# Fitting an antibody to an AHH domain-containing protein

The binder covers a mostly helical surface of an AHH domain-containing protein, where charged side chains lie among small hydrophobic patches and adjoining loops.

Target sequence: MDAEGPEHHIATDKWTDATHSGGPWTPKFQRIFDRAGMSLNDPANKVRVKGHQGPHPQAYHERIYERLDEATKGCSSIQQCQKVLTAELQRLAKLLSTEGSSLNKLVTRSP

Starting antibody Fv: VH: QVQLVQSGAEVKKPGSSVKVSCKASGYSFSYLLIHWVRQAPGQGLEWIGYIESEEGLIEYNQKFKDKATITADESTNTAYMELSSLRSEDTAVYYCARFLDLHDYWGQGTLVTVSS VL: DIQMTQSPSTLSASVGDRVTITCSASSSNLFLHWYQQKPGKAPKLLIYTVDDLKSGVPARFSGSGSGTEFTLTISSLQPDDFATYYCHQDLLSPSTFGQGTKVEVK

All structures and binding changes come from a model's prediction for each variant, not from measurement. Binder residues carry H: (heavy) or L: (light) and are numbered sequentially along each chain; target residues have no prefix. Each design is built on, and compared with, the best so far, called the template.

## Design 1

Problem: H:Glu52 grazes Arg67, while H:Glu55 rests against Leu95, Ser102 and Leu103, hydrogen-bonding to the backbone of the last two. What does H:E52H/H:E55K do?

Solution: It is predicted to destabilize the complex greatly, and no reliable pose emerges. Lysine's side chain cannot accept backbone hydrogen bonds, which may contribute.

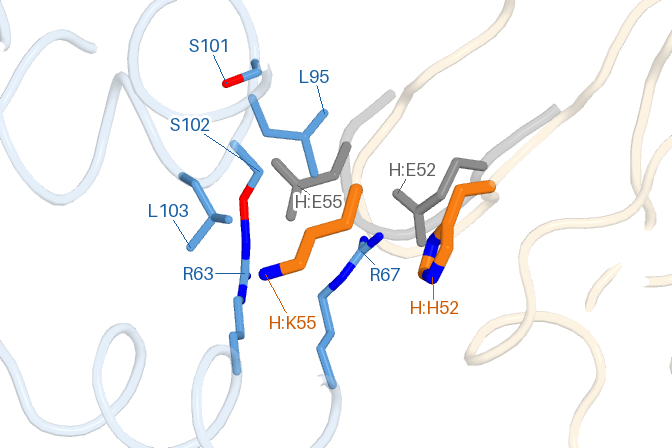
H:E52H/H:E55K overlaid on the template's pose near Arg67 and Ser102, with old side chains gray, new ones orange and target residues blue. These views use one predicted model apiece and draw its polar contacts as dashes; the description keeps to bonds found in a majority of the models.

## Design 2

Problem: H:Tyr31 contacts Glu66 and Arg67 and hydrogen-bonds to Glu70, H:Leu57 meets Leu95, and L:Asp90 scarcely reaches Arg91. How does H:Y31R/H:L57I/L:D90E fare?

Solution: Predicted to stabilize the complex, it becomes the template. H:Arg31 forms a salt bridge with Glu70 despite lying against positive Arg67, and the longer L:Glu90 bridges to Arg91. These pairs plausibly outweigh H:Ile57's fainter contact with Leu95 and H:Ser30's lost hydrogen bonds to Glu66.

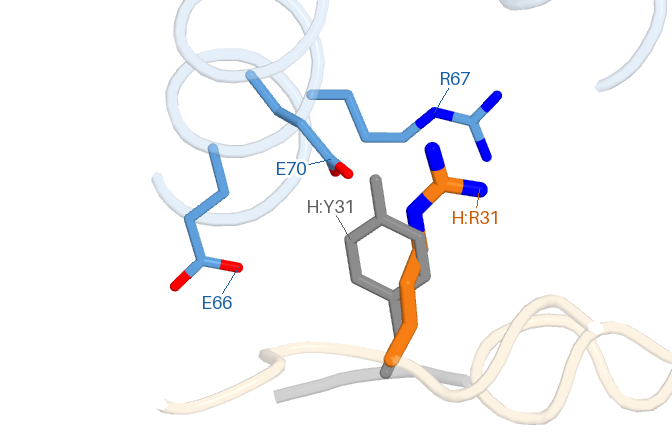
H:Y31R beside Glu66, Arg67 and Glu70.

## Design 3

Problem: H:Leu100 lies against Glu70, Ala71 and Arg91, while L:Asp52 touches Gln80 and pairs with Lys83. What follows from H:L100K/L:D52T?

Solution: Strong destabilization is predicted. H:Lys100 bridges to Glu88 but sits near Arg67 and Arg91, L:Thr52 trades the Lys83 salt bridge for a hydrogen bond, and L:Thr49 loses Lys83. Charge repulsion and a looser hold on Lys83 may both matter.

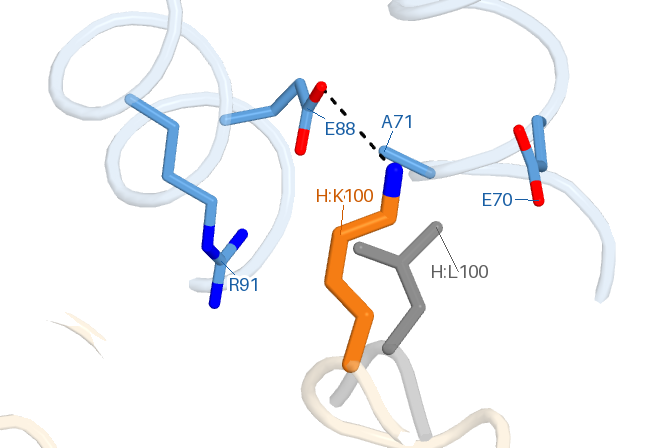
H:L100K among Glu70, Ala71, Glu88 and Arg91.

## Design 4

Problem: H:Arg98 pairs with Glu70, H:Leu102 touches Gly74, and L:Leu91 covers Ala87, Gln90 and Arg91. What about H:R98G/H:L102V/L:L91G?

Solution: This set is predicted to destabilize the complex severely. Its placement is uncertain, but the glycines remove a charge and a packing surface and may loosen their loops.

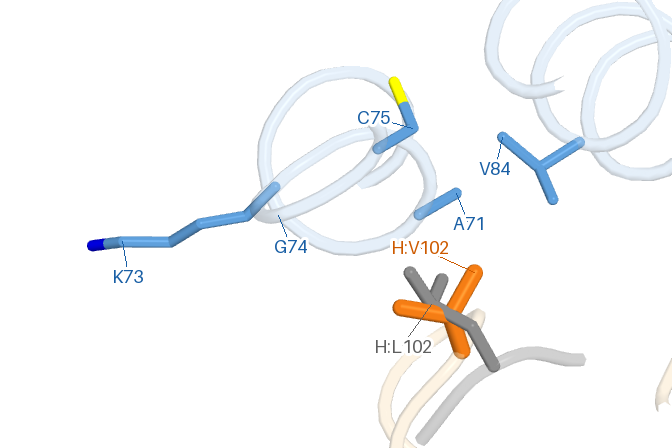
H:L102V superimposed on the template's pose near Gly74, Cys75 and Val84.

## Design 5

Problem: H:Tyr27 has no persistent contact, H:Asp101 touches Val84 and bridges to Arg91, and L:Thr49 meets Lys83 with a backbone hydrogen bond. How does H:Y27N/H:D101Q/L:T49K compare?

Solution: The complex is predicted to be much less stable, with no dependable pose. Removing an acid beside Arg91 and adding a lysine beside Lys83 probably suit this basic patch poorly.

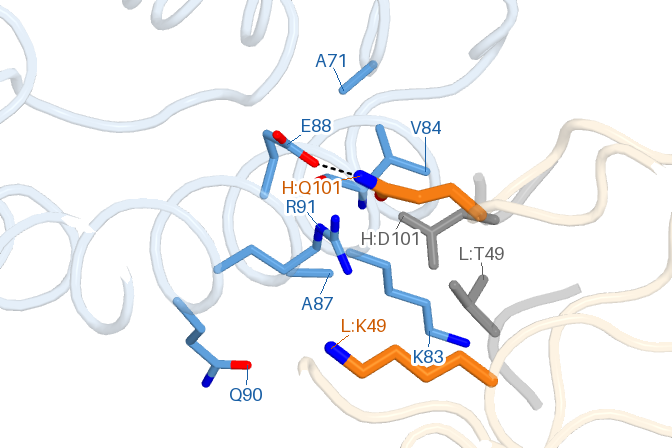
H:D101Q/L:T49K with Lys83, Val84 and Arg91.

## Design 6

Problem: H:Arg31 pairs with Glu70, and L:Asp52 with Lys83. What is the effect of H:R31Y/L:D52Y?

Solution: The pair is predicted to destabilize the complex sharply. The new contacts are unresolved, but neutral tyrosines cannot preserve either salt bridge, a likely cost.

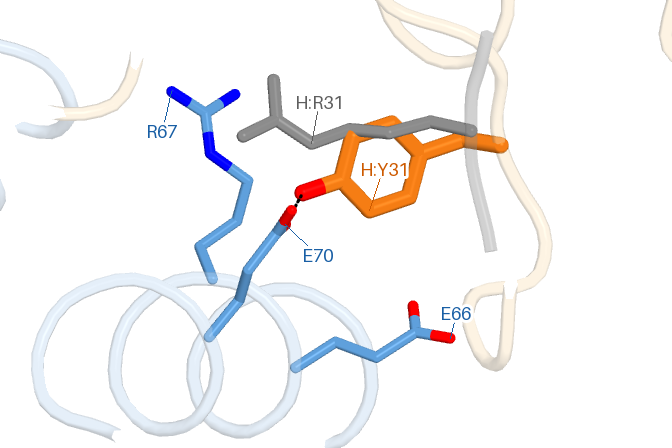
H:R31Y near Glu66, Arg67 and Glu70.

## Design 7

Problem: H:Arg98 bridges to Glu70, L:Thr49 contacts Lys83, and L:Glu90 pairs with Arg91. What happens with H:R98G/L:T49S/L:E90P?

Solution: The prediction is a large destabilization, without a trustworthy pose. Losing two charge pairs could explain it, and proline may also distort its loop.

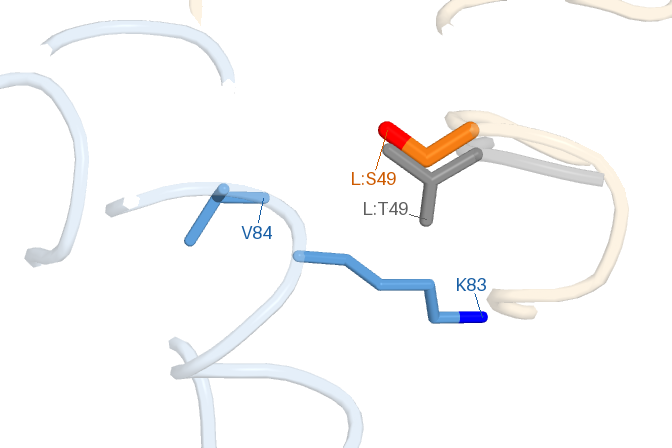
L:T49S overlaid on the template's pose beside Lys83 and Val84.

## Design 8

Problem: H:Ser30 brushes Glu66, and H:Glu52 has no consistent partner. What does H:S30T/H:E52D bring?

Solution: It is predicted to stabilize the complex, and both substitutions carry forward. H:Asp52 forms a salt bridge with Arg67, H:Thr30 only grazes Glu70, and L:Leu91 loses Gln90. The shorter acid seems to position its charge better, although neither substitution is tested alone.

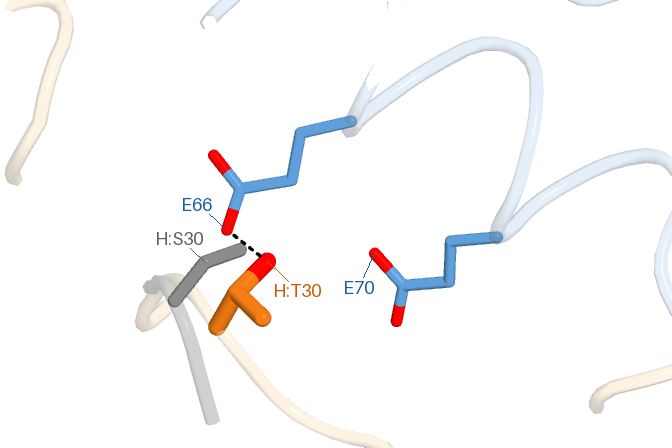
H:S30T with Glu66 and Glu70.

## Design 9

Problem: H:Arg98 still pairs with Glu70, and L:Thr49 rests against Lys83. How does H:R98H/L:T49S perform?

Solution: It is predicted to destabilize the complex. L:Ser49 keeps the Lys83 contacts, but H:His98 has no lasting partner and H:Arg31 also loses its Glu70 bridge. A new hydrogen bond from H:Tyr27 to Glu70 apparently cannot make up for those charge pairs.

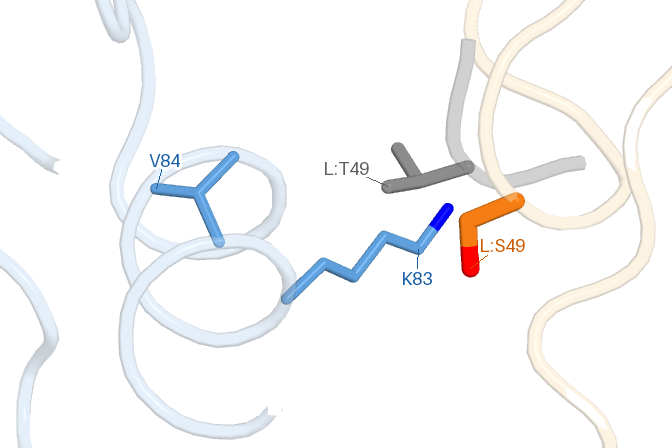
L:T49S next to Lys83 and Val84.

## Design 10

Problem: L:Phe31 lies across Lys83, Thr86 and Ala87, while L:Glu90 bridges to Arg91. What results from L:F31S/L:E90K?

Solution: Predicted stability falls steeply, and the binder cannot be placed reliably. Serine probably gives up aromatic packing on the helix, while lysine may repel Arg91.

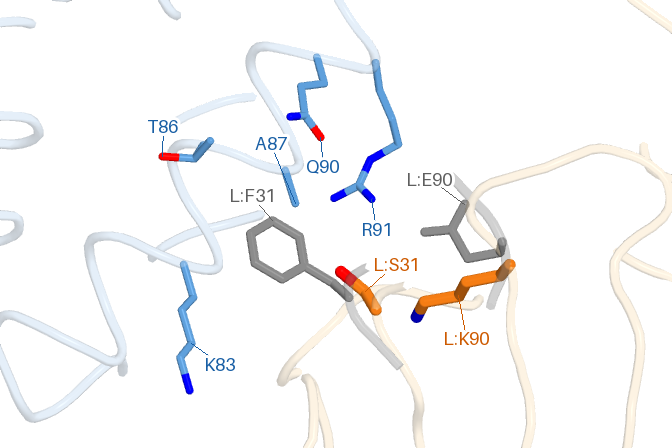
L:F31S/L:E90K beside Lys83, Thr86, Ala87 and Arg91.

## Design 11

Problem: H:Glu55 bridges to Arg63 and bonds to the Ser102 and Leu103 backbone, H:Ile57 touches Ser101, and H:Leu102 meets Gly74. What does H:E55V/H:I57V/H:L102E do?

Solution: It is predicted to destabilize the complex heavily, leaving the pose uncertain. Valine cannot make H:Glu55's polar side-chain contacts, and a charge at H:102 may be costly to bury.

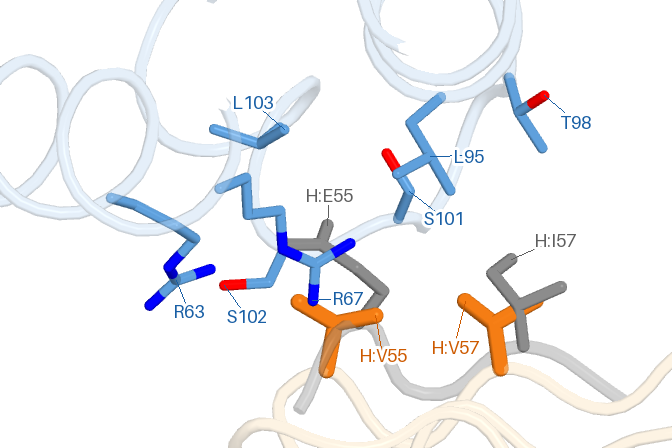
H:E55V/H:I57V superimposed on the template's pose near Arg63, Ser101 and Ser102.

## Design 12

Problem: H:Arg31 pairs with Glu70, L:Asp52 pairs with Lys83, and L:Ser93 skims Lys94. How does H:R31Y/L:D52H/L:S93D fare?

Solution: A large destabilization is predicted. L:Asp93 gains a salt bridge to Lys94, but H:Tyr31 offers Glu70 only a hydrogen bond and L:His52 merely leans on Lys83. The new bridge seems insufficient to replace those lost.

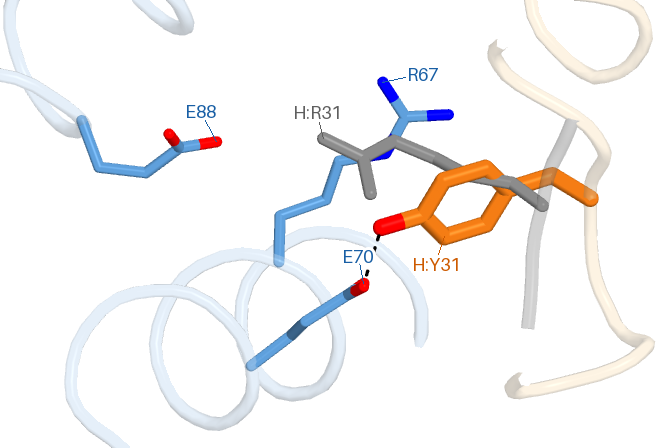
H:R31Y with Arg67, Glu70 and Glu88.

## Design 13

Problem: H:Ser28 has no regular contact, H:Arg31 bridges to Glu70, and H:Glu55 holds Arg63, Ser102 and Leu103. What about H:S28T/H:R31Y/H:E55V?

Solution: Together they are predicted to destabilize the complex greatly. No clear pose emerges, but removing two charged anchors is a plausible cause.

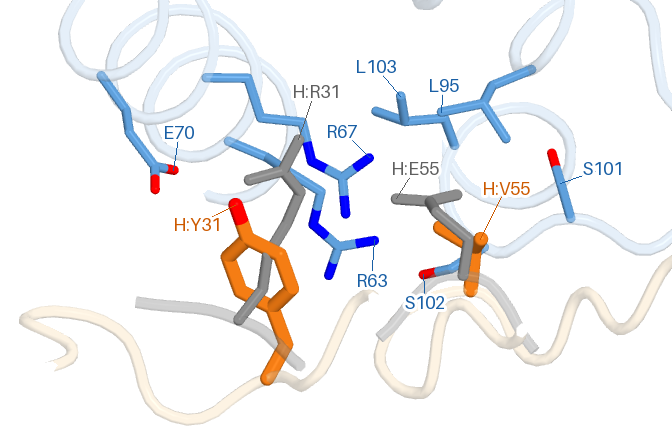
H:R31Y/H:E55V overlaid on the template's pose near Arg63, Glu70 and Ser102.

## Design 14

Problem: H:Ile57 contacts Ser101, and L:Ser93 just reaches Lys94. What follows from H:I57W/L:S93N?

Solution: The predicted complex is strongly destabilized and its geometry uncertain. Tryptophan may be too bulky beside Ser101, though the asparagine could also contribute.

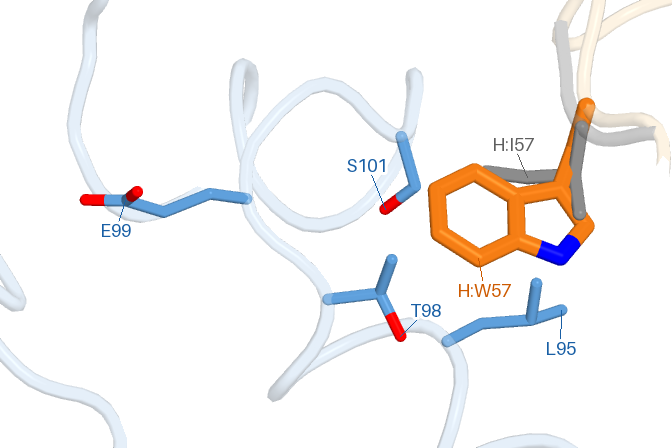
H:I57W superimposed on the template's pose beside Leu95 and Ser101.

## Design 15

Problem: H:Ile57 rests on Ser101, while L:Asn29 lacks a steady partner. What is the effect of H:I57V/L:N29I?

Solution: This design is predicted to stabilize the complex and becomes the template. H:Val57 retains Ser101, L:Ile29 makes no lasting contact, and L:Leu91 regains Gln90. These small shifts do not clearly explain the gain.

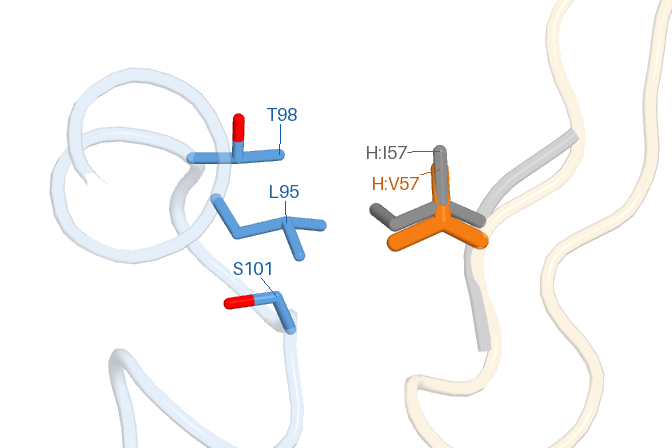
H:I57V near Leu95, Thr98 and Ser101.

## What this target wants

Design 15 is the overall best. It carries H:S30T/H:Y31R/H:E52D/H:L57V/L:N29I/L:D90E and is predicted to form a far more stable complex than the start, with a confidently modelled interface.

Final sequence: VH: QVQLVQSGAEVKKPGSSVKVSCKASGYSFTRLLIHWVRQAPGQGLEWIGYIDSEEGVIEYNQKFKDKATITADESTNTAYMELSSLRSEDTAVYYCARFLDLHDYWGQGTLVTVSS VL: DIQMTQSPSTLSASVGDRVTITCSASSSILFLHWYQQKPGKAPKLLIYTVDDLKSGVPARFSGSGSGTEFTLTISSLQPDDFATYYCHQELLSPSTFGQGTKVEVK

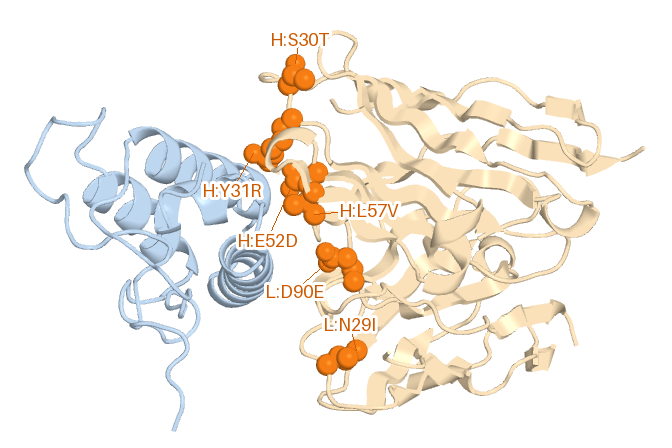
The final complex, with the target pale blue, the binder pale orange and side chains that differ from the start as orange spheres.

The predictions favor matched charges. Arginines at H:31 and H:98 serve Glu70, while acids face the basic residues: H:52, H:54 and H:55 at Arg63 and Arg67, H:59 at Lys94, H:101 and L:90 at Arg91, and L:51 and L:52 at Lys83. Length appears to matter too, with aspartate preferred at H:52 and glutamate at L:90.

Around these pairs, the favored models keep leucines at H:100, H:102 and L:91 and phenylalanine at L:31 for packing, with a compact aliphatic residue at H:57. Hydrogen bonds link H:Glu55 and H:His103 to the target backbone, and L:Tyr48 to Gln80.

Because substitutions always come in groups, individual roles remain inferences. The predictions argue against neutralizing or reversing paired charges, placing lysine near Lys83 or Arg91, cutting packing residues down to glycine or serine, and adding bulk at H:57.